# Reading antibody mutations against a RelE/ParE family toxin

The target is a bacterial type II toxin-antitoxin system RelE/ParE family toxin.

Target sequence: MPFTLHYHPAVRVEDLPLIDRKIKDRIRKAIEERLQTAPQDYGVPLRKSLKGYWKLRVGDYRVVFKIVESEVWILGIRHRKSVYMEIGAGM

Starting antibody Fv, numbered sequentially along each chain: VH: EVQLVQSGAEVKKPGSSVKVSCKASGGFFSRDLISWVRQAPGQGLEWMGGIIVVIGTANYAQKFQGRVTITADESTSTAYMELSSLRSEDTAVYYCARENLLYNDGVIWGQGTLVTVSS VL: NFMLTQPHSVSESPGKTVTISCTRSSGGGVIQNVYWYQQRPGSAPTTVIYRDSERPSGVPDRFSGSIDSSSNSASLTISGLKTEDEADYYCQSEGIFDDITVFGGGTKLTVL

The predicted pose of the binder on its target:
């Protein structure tokens, strides 16, 4: 059963403009081919204490997403260095 | 209330250019997606391109790439669409449409601008 | 670019329910970020559904939108049809990554 993909508005306005077109296309394909069909098979849990929050690795980028029933919510698309800084600040 | 007011109708000769303006009143403009859509007589809606104002880079339908330029001026809350090398098949009503990407309020359409291309 | 296919026309009686489909061509992409517009003759389009299923202020809840990921399609459903719903309806889908947008060919709704 395919999942319905949703994108947080900030992804479009804040994350995607920072990413080269060729890399954006690679990330888009990974999301559509992997997360629409088997998000929990291709994703890695973001933190053990954050149920339903996952990340997908695409080259140097991480796609942070949430799984709710048959929906996948793309919450952020960030360079691995930036993702570590954000998560590390919450430690 | 948010409104979009477009410039008036134009009659153009083949080979010339037209520049249509779209002035937004009310609300924030910088986080808006401004889209340009045309409708030839008796035909459906055809997307030409759009611009996210704060980003400033426009994206275009492949059909219009090279003939259309879309810009926005934050200081006047006005977007522009310029279509060059006009042909008779470019005769259409040209609409601008506005969506605030951060608020849940849908898309607001301008009143349309008729551009007639005739010799 | 991809294509969106809508039925050319649909008709139904007042008080009944109609569904208008919008199917993305099989070009490898996923239908997403779907909008529905109503256009009456001589008027600019108006929005009845944005972002797949959301209604702008003033649009009655008898209008609803949905996505079917398995058929790569969207649907506009209008229940409790009224004669004032007679109009052309267009779907629009845009790619979030490339900001490329496509409109469907439009569907003429007749309320008999």
């Amino acid at each position: 059963m395919p999942f319905t993909l949703h994108y947080h508005p900030a992804v479009r306005v804040e994350d995607l403009p920072l990413i080269d077109r060729k890399i954006k296309d690679r990330i888009r394909k990974a999301i559509e081919e992997r997360l629409q069909t088997a998000p929990q098979d291709y994703g890695v849990p973001l933190r053990k204490s954050l149920k339903g929050y996952w990340k997908l690795r695409v080259g140097d980028y991480r796609v942070v997403f949430k799984i709710v029933e048959s929906e996948v919510w793309i919450l952020g698309i960030r360079h691995r260095k930036s993702v570590y800084m954000e998560i590390g600040a919450g430690m | 209330e948010v409104q979009l007011v477009q410039s008036g109708a134009e009659v153009k000769k083949p080979g010339s250019s037209v520049k249509v303006s779209c002035k937004a009143s009310g609300g924030f403009f910088s986080r808006d997606l401004i889209s340009w859509v045309r409708q030839a007589p008796g035909q459906g809606l055809e997307w030409m391109g759009g611009i996210i104002v704060v980003i400033g880079t426009a994206n275009y339908a492949q059909k219009f790439q090279g003939r259309v330029t879309i810009t926005a001026d934050e200081s006047t809350s006005t977007a522009y669409m310029e279509l060059s090398s006009l042909r008779s098949e470019d005769t259409a009503v040209y609409y601008c449409a506005r969506e605030n990407l951060l608020y849940n309020d849908g898309v607001i359409w301008g009143q349309g601008t008729l551009v007639t291309v005739s010799s | 670019n991809f294509m969106l296919t809508q039925p050319h026309s649909v008709s139904e009686s007042p008080g009944k329910t109609v569904t208008i489909s919008c199917t993305r061509s099989s070009g490898g992409g996923v239908i997403q970020n779907v909008y529905w517009y109503q256009q009456r003759p001589g008027s600019a389009p108006t929005t009845v559904i944005y972002r797949d299923s959301e209604r702008p202020s003033g649009v009655p809840d008898r209008f609803s939108g949905s996505i079917d990921s398995s058929s790569n399609s969207a649907s506009l459903t209008i229940s409790g049809l009224k004669t004032e719903d007679e109009a052309d309806y267009y779907c629009q889908s845009e790619g979030i990554f490339d900001d490329i947008t496509v409109f469907g060919g439009g569907t003429k709704l007749t309320v008999l």

All structures and binding effects here are computed and would need experimental confirmation.

## Light-chain E94D/D99N

Is light-chain E94D/D99N positive, negative or null for affinity?

Prediction: Strongly positive, most likely.

Both CDR-L3 residues start in salt bridges with target R12. The shorter D94 keeps its bridge, while neutral N99 makes a hydrogen bond instead. These contacts do not explain so large a gain, and neither mutation can be credited alone. Both carry forward into the running best.

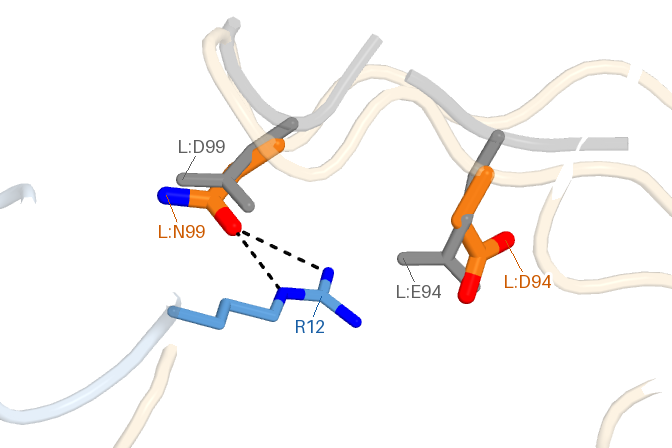
Light-chain E94D/D99N beside target R12, with old side chains gray, new ones orange and target residues blue. Throughout, dashed lines are the polar contacts of just the one model drawn; the text goes by what most predictions agree on, which may be fewer bonds.

## Heavy-chain R31F, light-chain F97M

Does heavy-chain R31F with light-chain F97M tend to improve or spoil binding?

Prediction: It tends to spoil it badly.

Heavy-chain R31 touches target V13 and pairs with E14, while light-chain F97 nestles among target Y7, L16, K24, I27, R28 and I77. The mutant cannot be placed reliably, so its contacts are unknown. Neither mutation is kept.

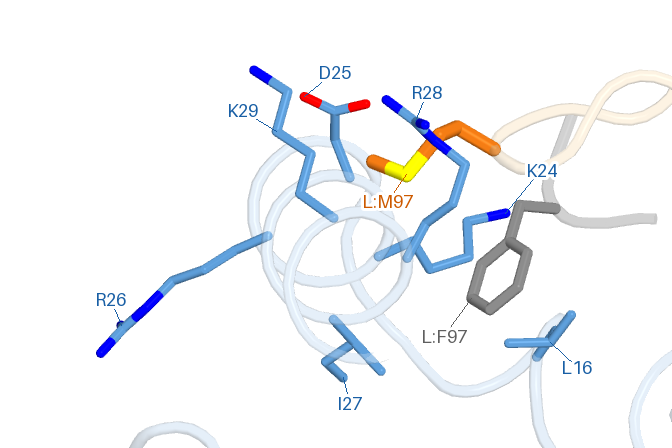
Light-chain F97M, overlaid on the earlier pose, near target L16, K24 and R28.

## Heavy-chain L102Y

Does heavy-chain L102Y outperform the running best at binding?

Prediction: Yes, it outperforms.

This CDR-H3 leucine rests against target P9 and V13. Tyrosine keeps both contacts, reaches target A10 and hydrogen-bonds to E14. Its polar tip may suit this partly charged patch better than leucine does. This design becomes the running best.

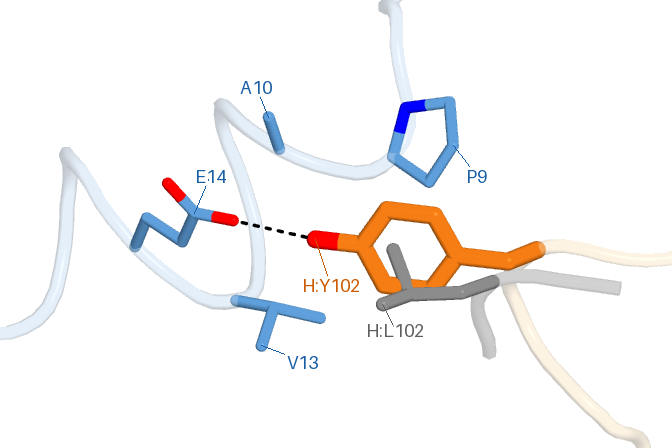
Heavy-chain L102Y with target P9, A10, V13 and E14.

## Light-chain F97S

After light-chain F97S, does binding go down?

Prediction: Yes, it goes down sharply.

The phenylalanine ring lies against hydrophobic target residues including L16, I27, I31 and I77. Serine is probably too small and polar to replace it, and no dependable pose emerges. Phenylalanine stays.

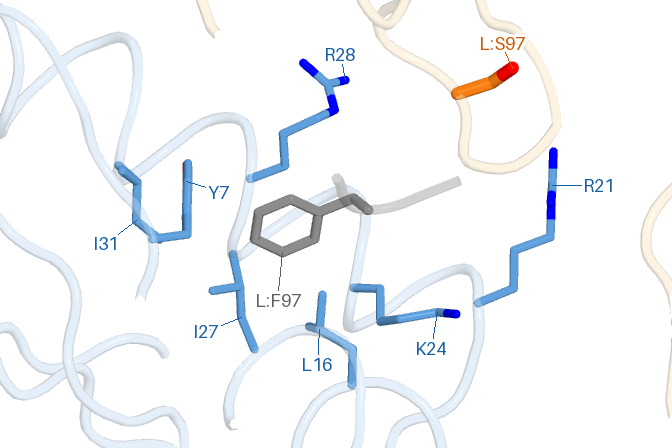
Light-chain F97S, overlaid on the earlier pose, near target Y7, L16 and I31.

## Light-chain F97A

Characterise the binding outcome of light-chain F97A.

Prediction: Severely impaired binding.

Alanine is nonpolar, yet it too leaves the complex uncertain and is dropped. A methyl group presumably cannot span target Y7, L16 and I27 as the ring does, suggesting that size matters here.

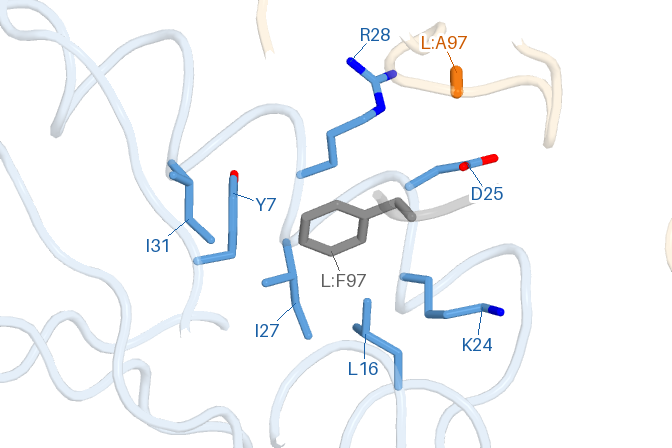
Light-chain F97A, overlaid on the earlier pose, near target Y7, L16 and I27.

## Heavy-chain Y102N, light-chain F97R

Rate heavy-chain Y102N with light-chain F97R as positive, negative or null for affinity.

Prediction: Strongly negative, most likely.

This design removes the tyrosine that bonds to target E14 and swaps the ring near target K24 and R28 for a positive charge. Repulsion is plausible, but there is no trustworthy pose to inspect. The running best stands.

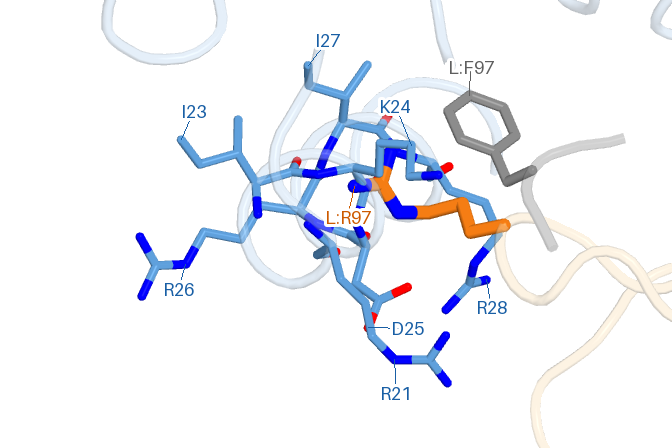
Light-chain F97R, overlaid on the earlier pose, near target R21, K24 and R28.

## Light-chain D94Y

Would you expect light-chain D94Y to improve or spoil binding?

Prediction: It tends to spoil it.

Tyrosine lies against target R12 and hydrogen-bonds to it, but gives up aspartate's salt bridge. Charge pairing seems to be worth more here than extra bulk, and aspartate is retained.

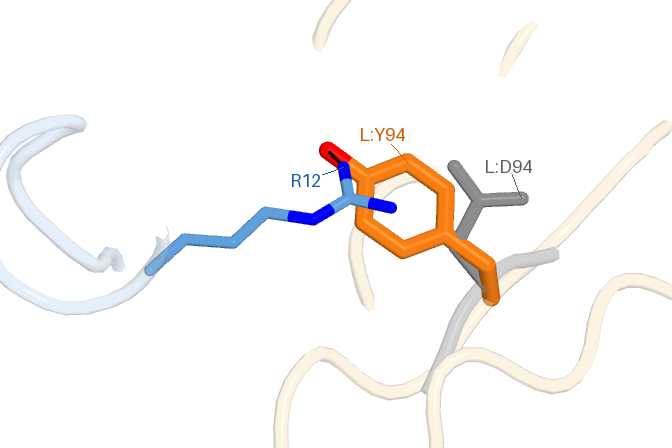
Light-chain D94Y beside target R12.

## Light-chain G95D/N99D

Does light-chain G95D/N99D outperform the running best?

Prediction: Yes, it binds better.

Where glycine has no stable contact, light-chain D95 forms a salt bridge with target R28. Light-chain position 99 trades its hydrogen bond to target R12 for a bridge to target K24. Both acids plausibly complement this basic helix, though their shares cannot be separated. This design is the new running best.

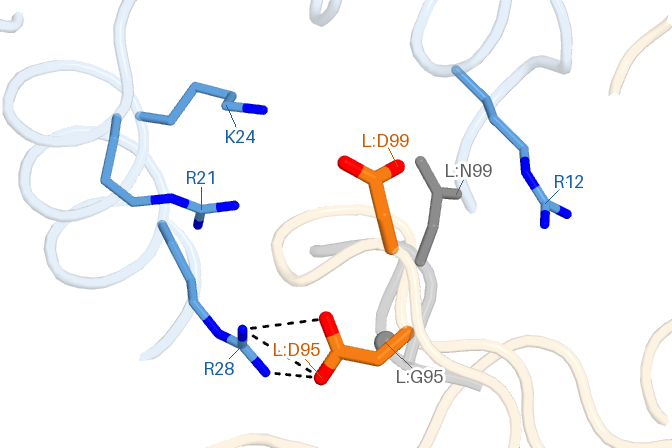
Light-chain G95D/N99D with target R12, R21, K24 and R28.

## Light-chain F97E

Does binding fall after light-chain F97E?

Prediction: Yes, it falls steeply.

In the running best, the ring contacts target Y7, L16, R28 and I77. Glutamate yields no convincing pose and is discarded. Despite the basic residues nearby, an acid apparently cannot stand in for hydrophobic packing.

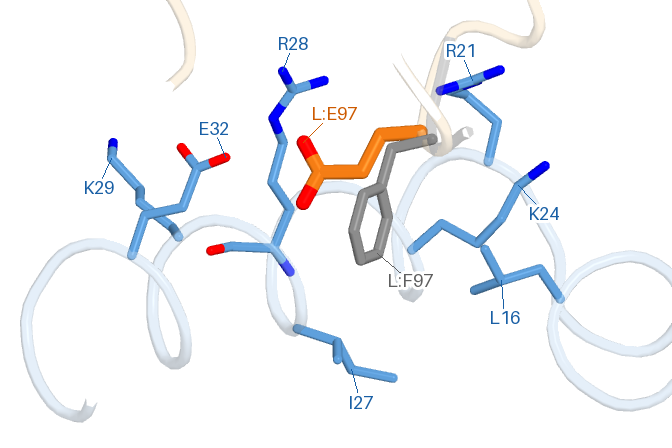
Light-chain F97E, overlaid on the earlier pose, near target L16, K24 and R28.

## Light-chain V30K/F97T

Characterise the binding outcome of light-chain V30K/F97T.

Prediction: Greatly impaired binding.

Light-chain V30, in CDR-L1, sits against target E32 and Q36. Lysine might suit that glutamate, but the mutant's placement is too uncertain to tell. Losing the aromatic ring could account for the drop by itself. Neither mutation carries forward.

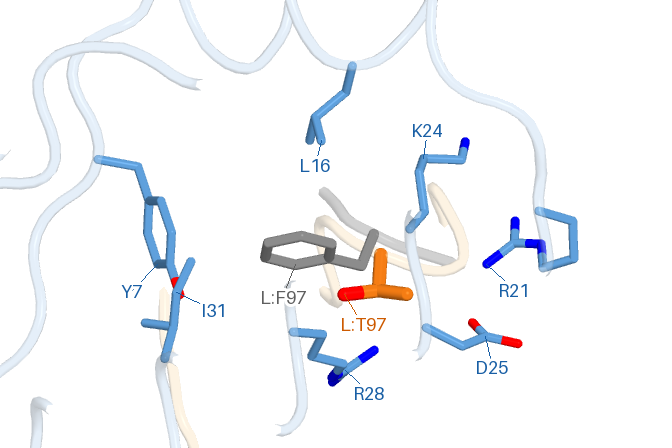
Light-chain F97T, overlaid on the earlier pose, near target Y7, L16 and R28.

## Heavy-chain R31Y

Rate heavy-chain R31Y as positive, negative or null for affinity.

Prediction: Null, most likely.

This CDR-H1 arginine now only grazes target V13 and E14. Tyrosine settles against that valine without evident benefit, suggesting a peripheral position. The running best keeps arginine.

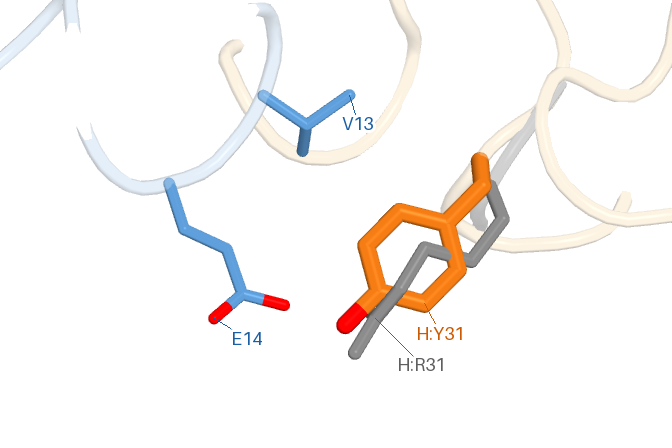
Heavy-chain R31Y beside target V13 and E14.

## Heavy-chain I52Q, light-chain D94E

Does heavy-chain I52Q with light-chain D94E tend to help or spoil binding?

Prediction: It tends to spoil it.

Both original residues pack against target R12. Glutamine merely brushes target V13, while glutamate keeps the salt bridge without the packing. Light-chain D99 also loses its bridge to target K24. A looser fit around the arginine may be responsible, and the pair is set aside.

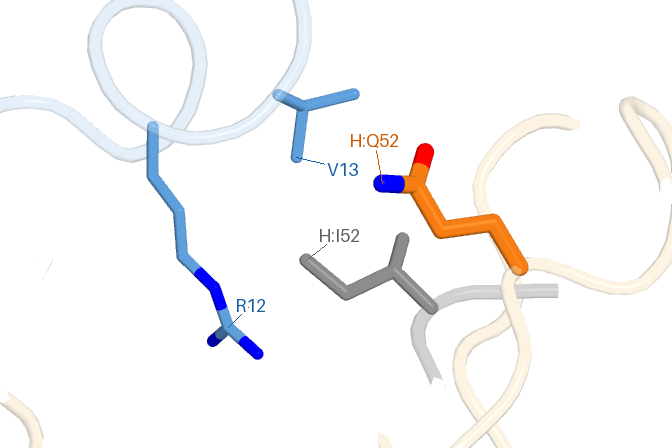
Heavy-chain I52Q beside target R12 and V13.

## Light-chain D94G/I96L

Does light-chain D94G/I96L outperform the running best at binding?

Prediction: No, it underperforms by a wide margin.

Glycine forfeits the salt bridge to target R12. Leucine keeps isoleucine's contacts with target Y7 and R12 but misses L16. Either loss could matter, and new contacts elsewhere evidently fail to compensate. Both mutations are dropped.

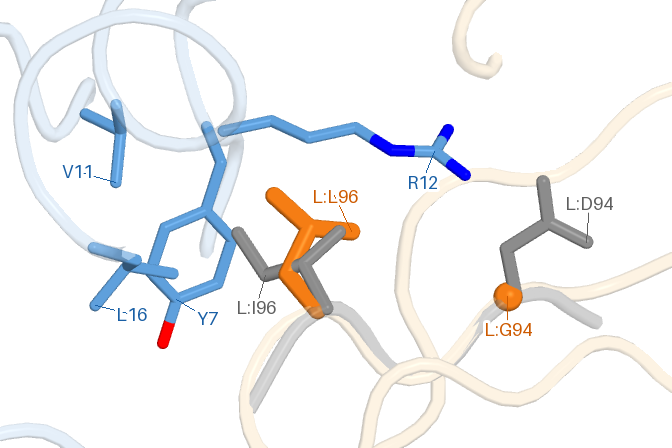
Light-chain D94G/I96L with target Y7, V11, R12 and L16.

## Light-chain D94W/I96Y

After light-chain D94W/I96Y, does binding go down?

Prediction: Yes, a long way.

Two large aromatics replace residues that both touch target R12, removing a partner for its charge. Crowding may add to the cost, though no reliable pose is available to show it. The running best is unchanged.

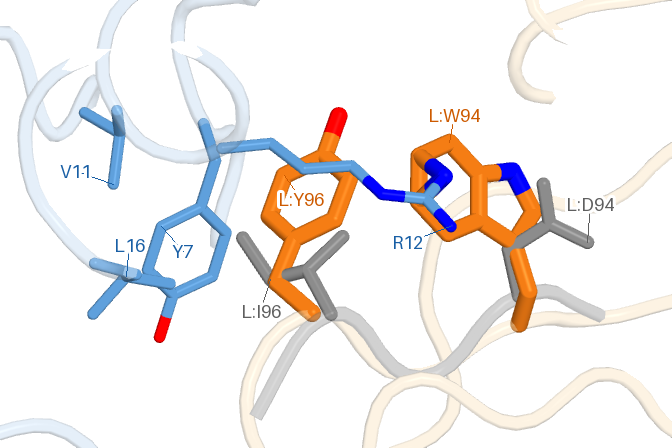
Light-chain D94W/I96Y with target Y7, V11, R12 and L16.

## Heavy-chain Y102D

Characterise the binding outcome of heavy-chain Y102D.

Prediction: Essentially unchanged binding.

Aspartate gives up tyrosine's contacts with target P9, V13 and E14. Meanwhile, heavy-chain R31 gains packing against target V13, and light-chain R51 and D52 against target P9 and H6 respectively, which may compensate. Tyrosine stays, but its contacts appear dispensable.

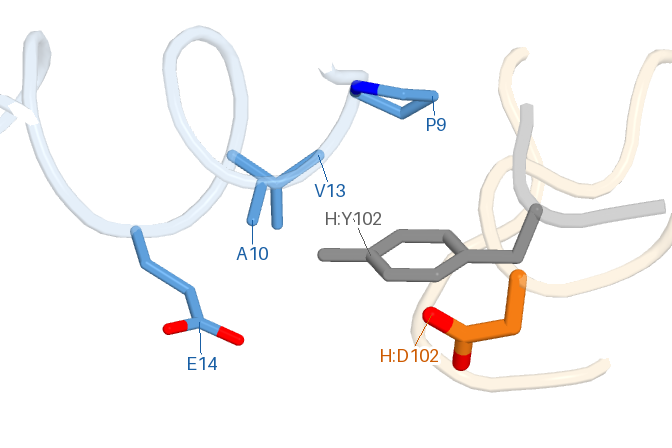
Heavy-chain Y102D with target P9, A10, V13 and E14.

## Heavy-chain Y102R, light-chain I96V

Is heavy-chain Y102R with light-chain I96V positive, negative or null for affinity?

Prediction: Strongly negative, most likely.

Arginine holds none of tyrosine's contacts, whereas valine still reaches target Y7, R12 and L16. Elsewhere, heavy-chain I52 loses target R12 and light-chain D99 loses its bridge to target K24. The contacts do not reveal which mutation costs more, and neither is kept.

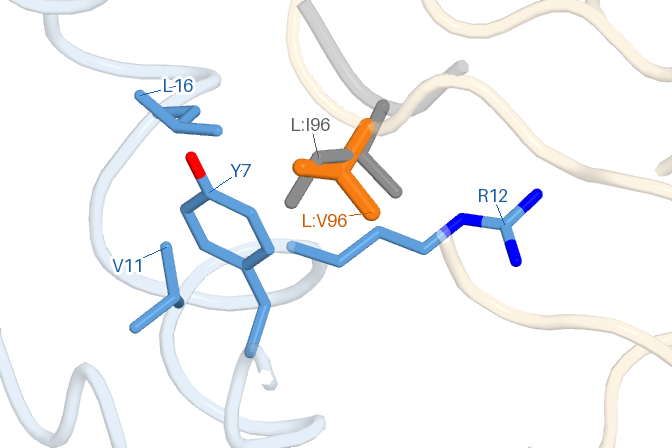
Light-chain I96V with target Y7, V11, R12 and L16.

## Light-chain Q32D/F97D

Could you say whether light-chain Q32D/F97D tends to improve or spoil binding?

Prediction: It tends to spoil it severely.

Light-chain Q32 only skims target Y7, so the likelier cause is exchanging the well-packed ring for a short acid. The mutant has no dependable pose to confirm this, and the running best stands.

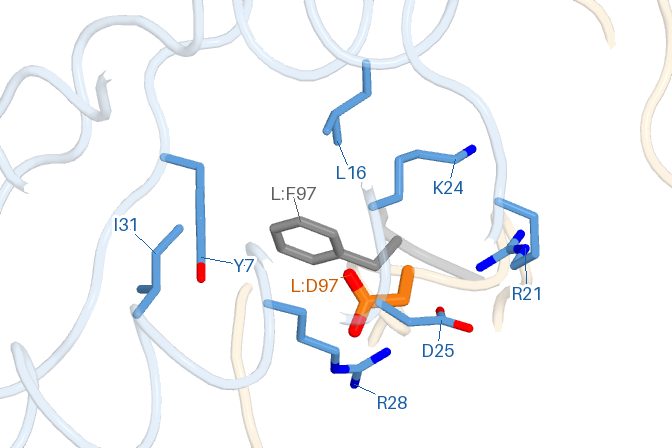
Light-chain F97D, overlaid on the earlier pose, near target Y7, L16 and R28.

## Heavy-chain I52P, light-chain D52E

Does heavy-chain I52P with light-chain D52E outperform the running best?

Prediction: No, it underperforms.

Glutamate keeps aspartate's hydrogen bond to target H6 and adds packing there. Proline loses isoleucine's contact with target R12 and may distort CDR-H2, while heavy-chain Y102 lets go of target P9 and E14. The losses seem to outweigh the gains, and the pair is dropped.

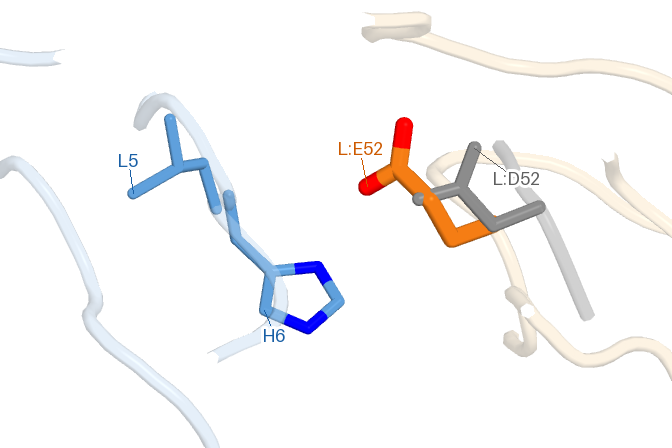
Light-chain D52E beside target L5 and H6.

## What this target wants from a binder

The best design overall: VH: EVQLVQSGAEVKKPGSSVKVSCKASGGFFSRDLISWVRQAPGQGLEWMGGIIVVIGTANYAQKFQGRVTITADESTSTAYMELSSLRSEDTAVYYCARENLYYNDGVIWGQGTLVTVSS VL: NFMLTQPHSVSESPGKTVTISCTRSSGGGVIQNVYWYQQRPGSAPTTVIYRDSERPSGVPDRFSGSIDSSSNSASLTISGLKTEDEADYYCQSDDIFDDITVFGGGTKLTVL

It carries heavy-chain L102Y and light-chain E94D/G95D, with light-chain position 99 back at aspartate, and is predicted to bind far better than the start.

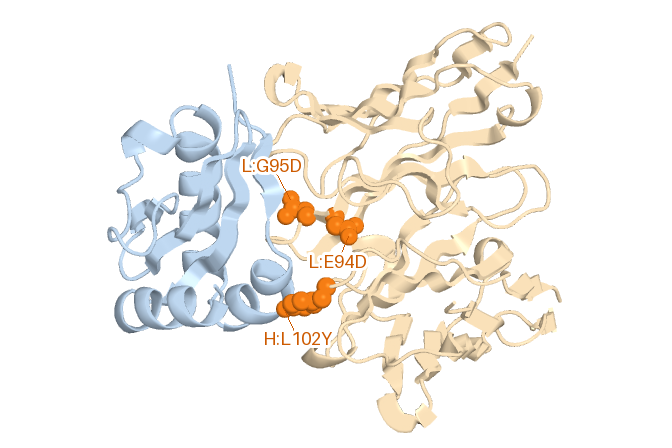
The final complex, target pale blue and binder pale orange, with side chains that differ from the start as orange spheres.

The predictions favor an interface centred on CDR-L3, with phenylalanine at light-chain 97 against target Y7, L16, R28 and I77. Serine, alanine and glutamate there each cause a large predicted loss alone, and every paired replacement also fares badly. Other aromatics are untested. Isoleucines at light-chain 96 and heavy-chain 52 look worth keeping against target R12, although that evidence comes only from paired mutations.

Around this core, the predictions favor short acids facing the target's basic residues: light-chain D94 with target R12, light-chain D95 with target R28, and light-chain D99 with target K24. Light-chain D98, never varied, adds modelled bridges to target R21 and R28.

The edges look more forgiving. Heavy-chain 31 accepts arginine or tyrosine, and heavy-chain 102 favors tyrosine over leucine yet tolerates aspartate. The changes the predictions most clearly discourage are removing the acid at light-chain 94 and putting a small or charged residue at light-chain 97.